The target, a DUF1722 domain-containing protein from Paenibacillus aquistagni: MEQKHPSMTNSLKSVRYEAERQWALRKYDIMARGYQFYKEVSQCFREASTITNYAMIIERLNEISSEEPYSAAGLRTSIEHMWGYINKKATSAERQHMKMLWQQWQEELSRHPASTGWSITELPSSAAALLDYIKTLSDVYQITYLQNSFKASFCALN

The starting nanobody: QVQLVESGGGSVQAGGSLRLSCAASGSTSDIAVMGWFRQAPGKEREGVAALLIGTGQAYYADSVKGRFTVSLDNAKNTVYLQMNSLKPEDTALYYCAAFVLRRGSSKLFGATKYWGQGTQVTVSA

This is the structural model for those sequences.
Amino acid sequence: MEQKHPSMTNSLKSVRYEAERQWALRKYDIMARGYQFYKEVSQCFREASTITNYAMIIERLNEISSEEPYSAAGLRTSIEHMWGYINKKATSAERQHMKMLWQQWQEELSRHPASTGWSITELPSSAAALLDYIKTLSDVYQITYLQNSFKASFCALN
Amino acid sequence: QVQLVESGGGSVQAGGSLRLSCAASGSTSDIAVMGWFRQAPGKEREGVAALLIGTGQAYYADSVKGRFTVSLDNAKNTVYLQMNSLKPEDTALYYCAAFVLRRGSSKLFGATKYWGQGTQVTVSA
Repeated sequence: MEQKHPSMTNSLKSVRYEAERQWALRKYDIMARGYQFYKEVSQCFREASTITNYAMIIERLNEISSEEPYSAAGLRTSIEHMWGYINKKATSAERQHMKMLWQQWQEELSRHPASTGWSITELPSSAAALLDYIKTLSDVYQITYLQNSFKASFCALN
Repeated sequence: QVQLVESGGGSVQAGGSLRLSCAASGSTSDIAVMGWFRQAPGKEREGVAALLIGTGQAYYADSVKGRFTVSLDNAKNTVYLQMNSLKPEDTALYYCAAFVLRRGSSKLFGATKYWGQGTQVTVSA
């Protein structure tokens, strides 16, 4: 007989599933605001064991999305992770195009050196172009995880 | 400090209804989540329902979904658990709990937790 995890009940499973679903959809948006938020939520999942624990994770995701602006450092990390799904599938031309968009974004950042964050609802046009390209390639290569993330997160802001 | 007082427990026949109340007092403005828990004799305490104060979104254990409803009266700082279609297996000591999130420097589950004293619910076959 296989042993089942003793902390899993039918009741706990459905609220855990909802929290995990929300996390999967929102992970890269949360990371784009700050890698520390990604680490915080990941640790919470390792510790969670009750309906209330999972409800608190969902509340924290909502709080971050409503209160924390995107940051240049967070966007860099998030874009690098998402590109990791595409990189080995991409053609040489696609990788060159990505590199060009990345350089344009770095140039925009250097022209506005006082800016360290953006509003909750705004991205500069160069960062938006990068995200849109990744979204497009996620459709080309049928990368379901990224497709779902863009439907739930960055797409709503764009 | 937050203080929680449960009331509304009692004995009822299977199929009956009860409404539990959890009155919160003290520093209640920082409460992020209210939870209902229960503990039957010889069992571990289990979560029954959770309410996100900011959005009003509620989550339920599958065993009570469709039968139990959590709601908030902000004017009275009171959370209710409406329990319908009660079954003998719902017999337990019911607790409310309040969770205060500390933003910035604390881990989520390092949040301050407050517990009520509990109220007994007994459902006869």

The site we will be looking at is mostly helical. On the target, it takes in a loop around N10, the helical residues S11, V15 and E18, and a longer stretch from E40 to E63. That stretch mixes hydrophobic side chains, such as C44, M56 and I57, with charged ones, such as E47, E59 and R60.

The structures and binding changes I describe all came from computation, and none was measured in the lab. Each variant was built on the best design so far, which I call the parent, and was compared with it. Residues are numbered sequentially along each chain, without an antibody numbering scheme.

## Variant 1: L52H

Following L52H, in the nanobody's CDR2, the complex with the target was predicted to be less stable. Neither the starting design nor the variant could be placed on the target with confidence, so I have no contacts to explain this. Histidine is more polar than leucine, and the position may prefer a hydrophobic side chain, but that is only an inference. L52 stayed.

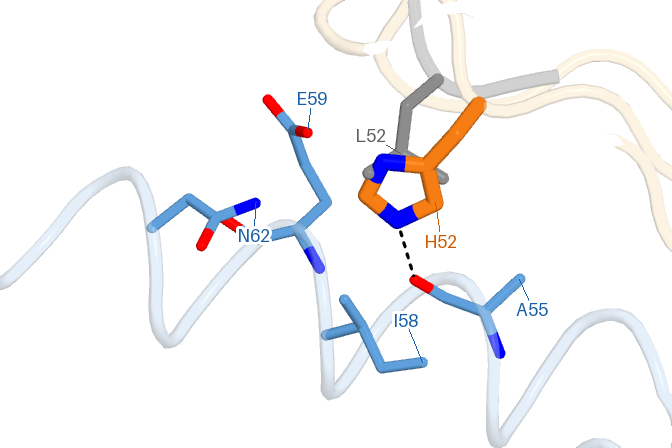
L52H beside target residues A55, I58, E59 and N62, with the old side chain in gray, the new one in orange and the target's residues in blue. In every panel, a dashed line is a polar contact in that particular model; the description keeps to bonds found in a majority of the models.

## Variant 2: I53M

The predicted interaction between the target and the I53M variant benefited. The parent had no reliable placement, whereas the variant could be positioned, with the new methionine in CDR2 just grazing the target's E59. So faint a contact hardly explains the gain. Perhaps replacing a β-branched side chain with a flexible one let the loop settle. I53M was carried forward.

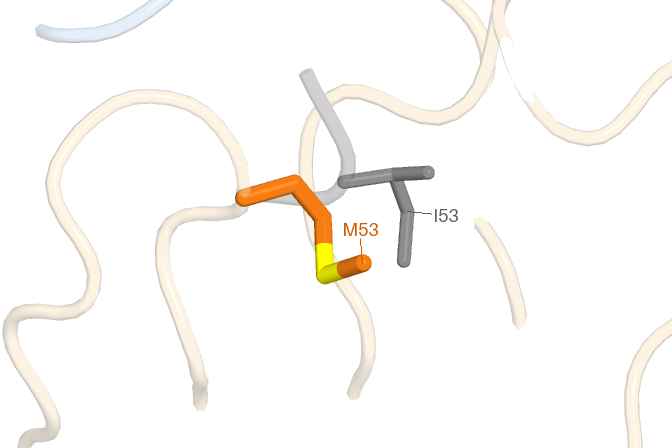
I53M, with no target residue near enough to be drawn.

## Variant 3: F109S

When F109S was introduced into the parent, predicted binding declined. The phenylalanine, in CDR3, had lain against the target's C44, E47, A48, N53 and I57, while the serine found no lasting partner. Elsewhere, the nanobody's Y59 picked up the target's N10, but framework residues Y60 and D62 lost their hydrogen bonds to the target's S11, and D62 left N10. In this parent, removing the ring apparently cost both local packing and a more distant attachment. F109 was retained.

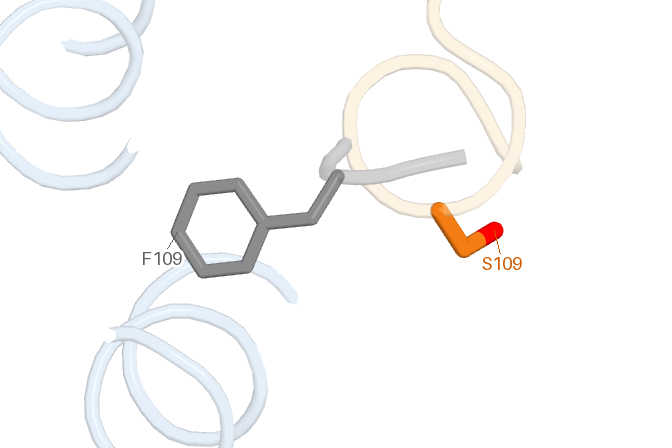
F109S, with the old binder laid onto the new pose and no target residue close enough to show.

## Variant 4: L101V/R103K

From what the model said, L101V/R103K likely diminished binding by a wide margin. In the parent's CDR3, L101 rested on the target's R60 and E63, and R103 formed a salt bridge with its E67. The variant had no dependable pose. Valine has less reach than leucine, and lysine keeps the charge of arginine but offers fewer ways to hydrogen bond. Either could have mattered, and both were dropped.

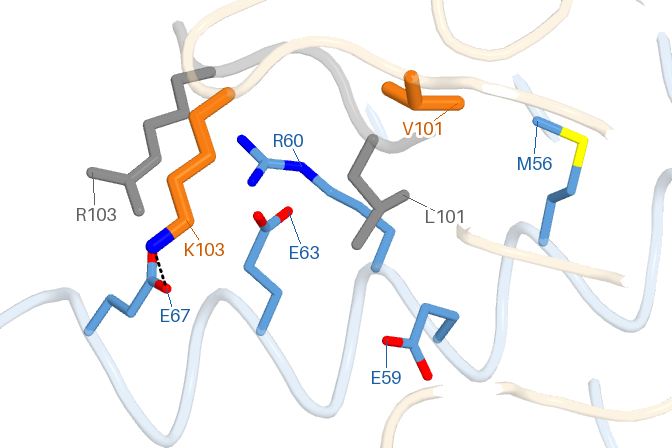
L101V/R103K with target residues M56, E59, R60, E63 and E67.

## Variant 5: K107G

Following K107G, the modelled complex was more stable. Neither the lysine nor the glycine held a steady contact with the target, so the contacts offer no explanation. Glycine removes a charge and allows backbone angles that other residues resist, which may have helped CDR3 present its neighbours, L108 and F109. The parent now carried I53M/K107G.

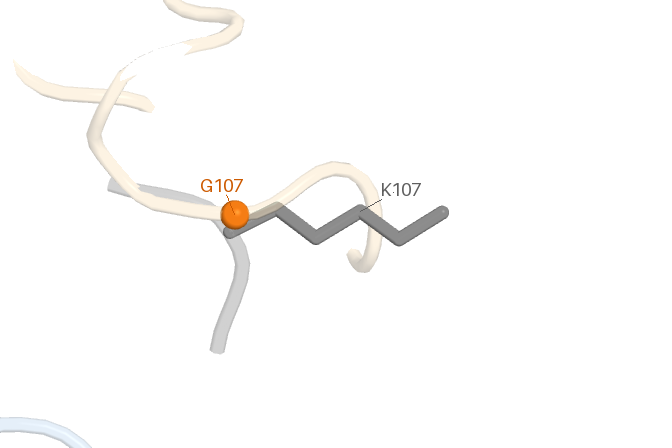
K107G, shown without target residues because none lies close enough.

## Variant 6: R103L/F109Q

The interaction between the target and the R103L/F109Q variant was predicted to suffer badly. In this parent, R103 paired with the target's E63, and F109 still covered the patch around C44 and I57. After the substitutions, the nanobody could no longer be placed reliably. Leucine cannot make a salt bridge, and glutamine puts a polar amide where an aromatic ring had been, but we cannot divide the loss between them. Neither was kept.

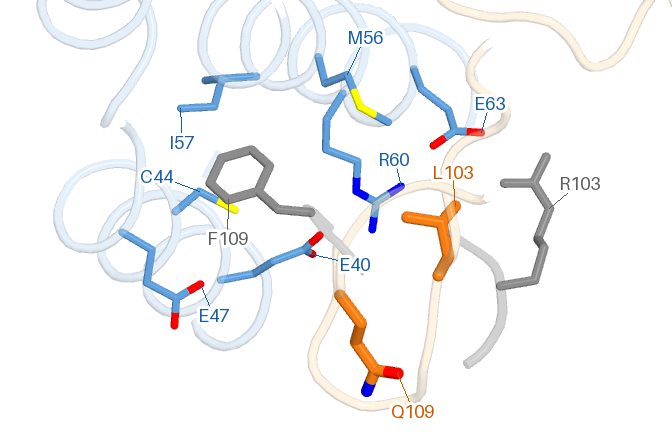
R103L/F109Q laid onto the earlier design's pose, with target residues including C44, E47, I57, R60 and E63.

## Variant 7: A111I

When A111I was introduced into the parent's CDR3, computed binding declined sharply. The alanine had only brushed the target's M56, and with isoleucine there was no convincing pose. A larger hydrophobic group beside a methionine can add packing, but only if it has room. My inference is that isoleucine crowded either the interface or its own loop. A111 remained.

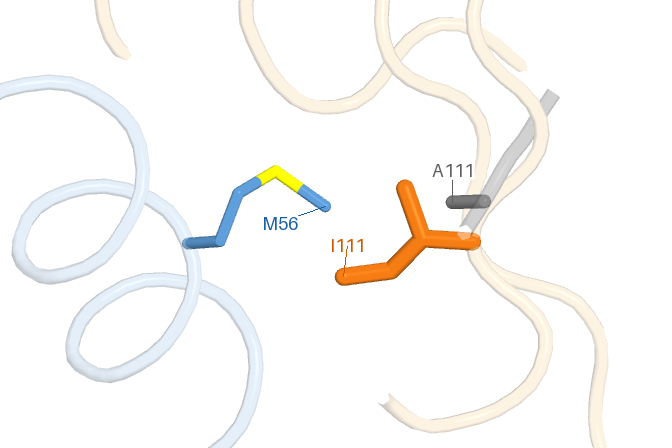
A111I next to the target's M56.

## Variant 8: L108F/F109Y

According to the model, L108F/F109Y likely weakened binding greatly. The nanobody's L108 had packed against the target's C44, M56, I57 and R60. In a shifted pose, F108 gave up R60 and spread onto E47, A48 and N53, ground that F109 had occupied, leaving Y109 with just a glancing touch on E47. The nanobody's Y60 and D62 also lost their hydrogen bonds to the target's S11. It looked as though the two rings could not share the patch, and the pair was discarded.

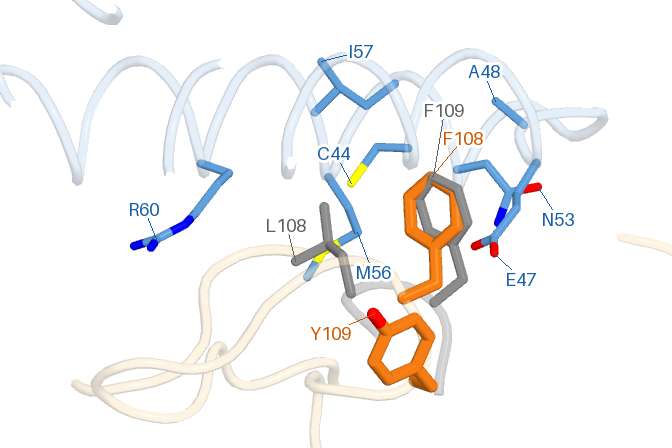
L108F/F109Y with target residues C44, E47, A48, N53, M56, I57 and R60.

## Variant 9: F109H

Following F109H, the complex was expected to be less stable. Of the target residues that phenylalanine had covered, histidine kept only E47, packing against it and adding a backbone hydrogen bond. The nanobody's L108 moved too, gaining the target's E47 and A48 and a backbone hydrogen bond to E47, while leaving I57 and R60. Its L101 lost the target's E63. In this setting, the new hydrogen bonds apparently did not repay the lost packing, and the parent was unchanged.

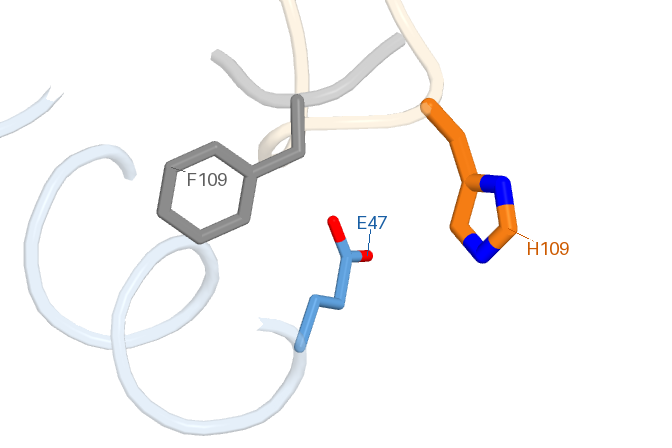
F109H beside the target's E47, with the old binder laid onto the new pose.

## Variant 10: T55R

The predicted interaction between the target and the T55R variant was essentially unaffected. The threonine in CDR2 had made only marginal contact with the target's E59 and N62. Arginine reached a different area, forming a salt bridge with the target's E18 and a hydrogen bond with Q22, but it also came close to the positive charge of R26. Attraction and repulsion may have cancelled, so it pays to look at every charge around a new salt bridge. T55 stayed.

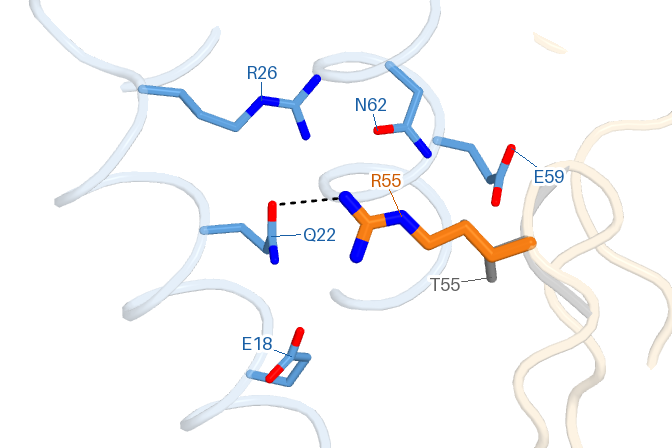
T55R with target residues E18, Q22, R26, E59 and N62.

## Variant 11: L108F

When L108F was introduced into the parent on its own, modelled binding declined. The ring kept leucine's contacts with the target's C44, M56 and R60 but lost I57. The flat aromatic side chain seems to have fitted this surface less well than the branched aliphatic one. The loss was smaller than with L108F/F109Y in the same parent, which suggests that the tyrosine had added to that decline. L108 was retained.

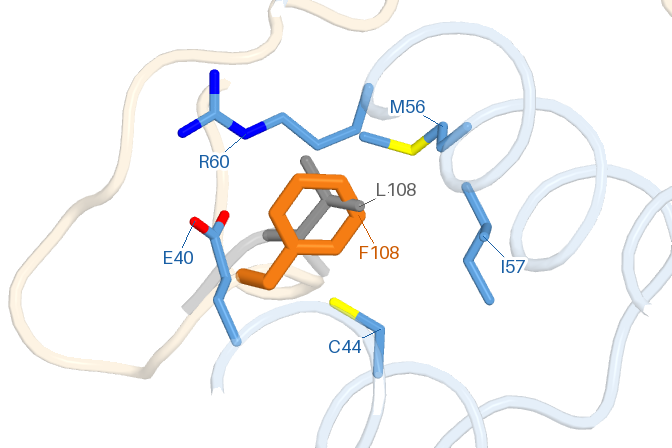
L108F with target residues E40, C44, M56, I57 and R60.

## Variant 12: T55L/L101H

The model indicated that T55L/L101H likely diminished binding severely. The nanobody's T55 had been at the fringe of the interface, while L101 lay against the target's E59, R60 and E63. The variant could not be positioned with any confidence. Those charged target residues have nonpolar stems, which histidine may cover less well than leucine. But position 55 changed too, so the cause stayed open, and neither substitution went forward.

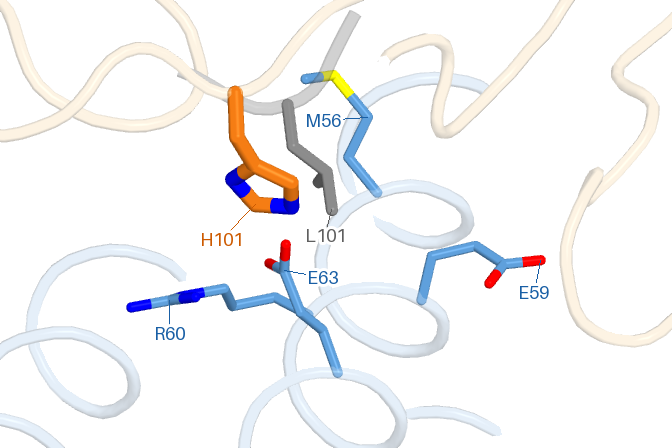
L101H with target residues M56, E59, R60 and E63.

## Variant 13: Y59D

Following Y59D, in CDR2, the complex was predicted to be about equally stable. The tyrosine had rested on the target's V15. The aspartate instead lay against the target's T50 and I51 and hydrogen bonded to the backbone of I51, with the nanobody in a different pose. This was therefore an alternative arrangement, and it told us little about whether aspartate would suit the original one. Y59 was kept.

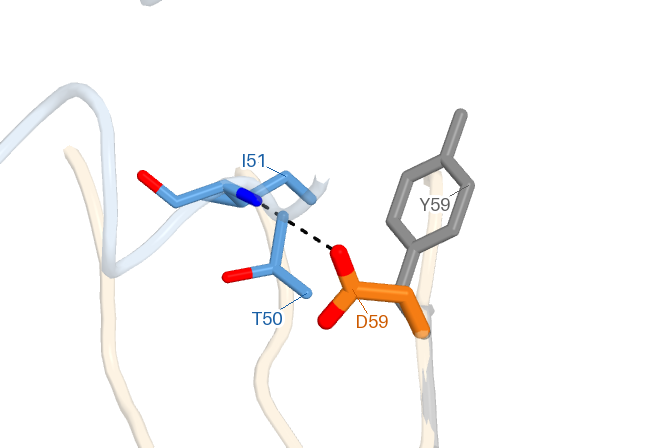
Y59D with the target's T50 and I51, the old binder laid onto the new pose.

## Variant 14: L101F/F109S

The interaction between the target and the L101F/F109S variant benefited in the prediction. F101 kept leucine's contact with the target's R60 but exchanged E59 and E63 for M56, a good partner for an aromatic ring. S109 gave up phenylalanine's broad packing and hydrogen bonded to the target's E47 through both backbone and side chain. The nanobody's L108 left the target's I57 and R60 and gained packing and a backbone hydrogen bond at E47. Framework residue F37 reached the target's T52, while the salt bridge from the nanobody's R103 to the target's E63 disappeared.

Recall that F109S alone had lowered predicted binding in an earlier parent. Perhaps the new ring at 101 supplied packing that let the loop settle against E47. But L101F was never tested alone, and K107G had arrived in between, so the credit belongs to the pair in this background. Both were carried forward.

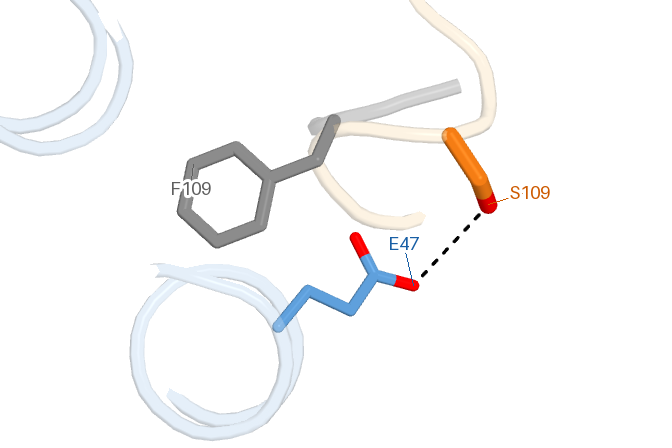
F109S beside the target's E47, with the old binder laid onto the new pose.

## Variant 15: S105L

When S105L was introduced into the new parent's CDR3, predicted binding declined. Serine and leucine alike only skimmed the target's E40, so the larger side chain bought no packing, and the nanobody's F37 lost the target's T52. A hydrophobic group probably had little to gain at this acidic edge, though the local contacts do not explain the more distant change. S105 stayed.

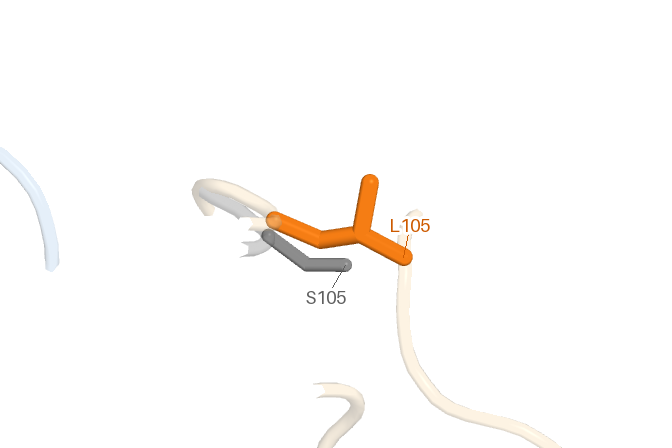
S105L, with no target residue within drawing distance.

## Variant 16: L108T

From what the model said, L108T likely reduced binding. The leucine had packed against the target's C44, E47, A48, N53 and M56, with a backbone hydrogen bond to E47. Threonine held none of these steadily, presumably being too short and polar to fill the space. The nanobody's A32 gained the target's M56, and its T55 and F101 gained the target's E59, but its F37 again lost the target's T52. The new contacts evidently did not compensate, and L108 was kept.

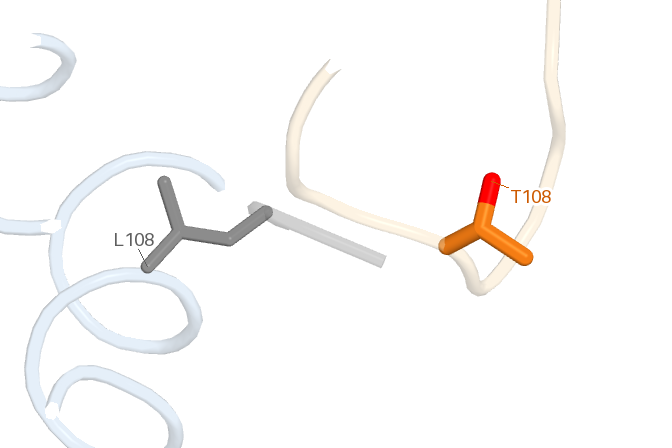
L108T, with the old binder laid onto the new pose and no target residue near enough to appear.

## What the predictions favored

The best design overall was variant 14, carrying I53M/L101F/K107G/F109S. Its predicted binding was far better than that of the start, with moderate confidence in the modelled interface.

Its sequence: QVQLVESGGGSVQAGGSLRLSCAASGSTSDIAVMGWFRQAPGKEREGVAALLMGTGQAYYADSVKGRFTVSLDNAKNTVYLQMNSLKPEDTALYYCAAFVFRRGSSGLSGATKYWGQGTQVTVSA

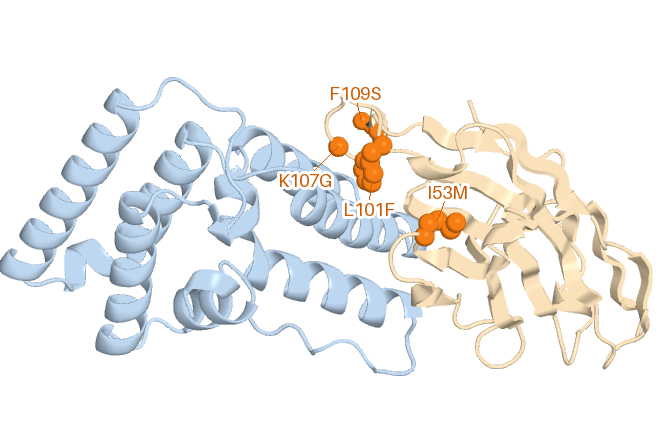
The whole final complex, with the target in pale blue, the nanobody in pale orange and the side chains that differ from the start as orange spheres.

So what did this target want? The predictions favored hydrophobic cover around its M56, provided by the nanobody's V33, F99, F101 and L108. At position 108, leucine did better than either the larger phenylalanine or the smaller, polar threonine. At 109, they favored phenylalanine while 101 was leucine, but the best combination was an aromatic ring at 101 with a serine at 109 hydrogen bonding to the target's E47.

Around that core, the nanobody's L52 lay against the target's A55, I58 and E59, while its A32 and the backbone of G54 also met E59. Its Y59 rested on the target's V15. The framework took part as well, with F37 on the target's T52, and Y60 and D62 hydrogen bonding to the target's S11. Of these positions, only 52 and 59 were varied, so the rest are suggested by the structure alone. The predictions also favored methionine at 53 and glycine at 107, possibly for their effect on loop shape.

They argued against histidine at 52, isoleucine in place of the small A111, leucine at 105, and aromatic rings at both 108 and 109, and they gave no reward for a salt bridge made beside a like charge. Above all, they favored fitting CDR3 to the hydrophobic patch and to E47 as a unit, with each substitution judged alongside the others in the loop.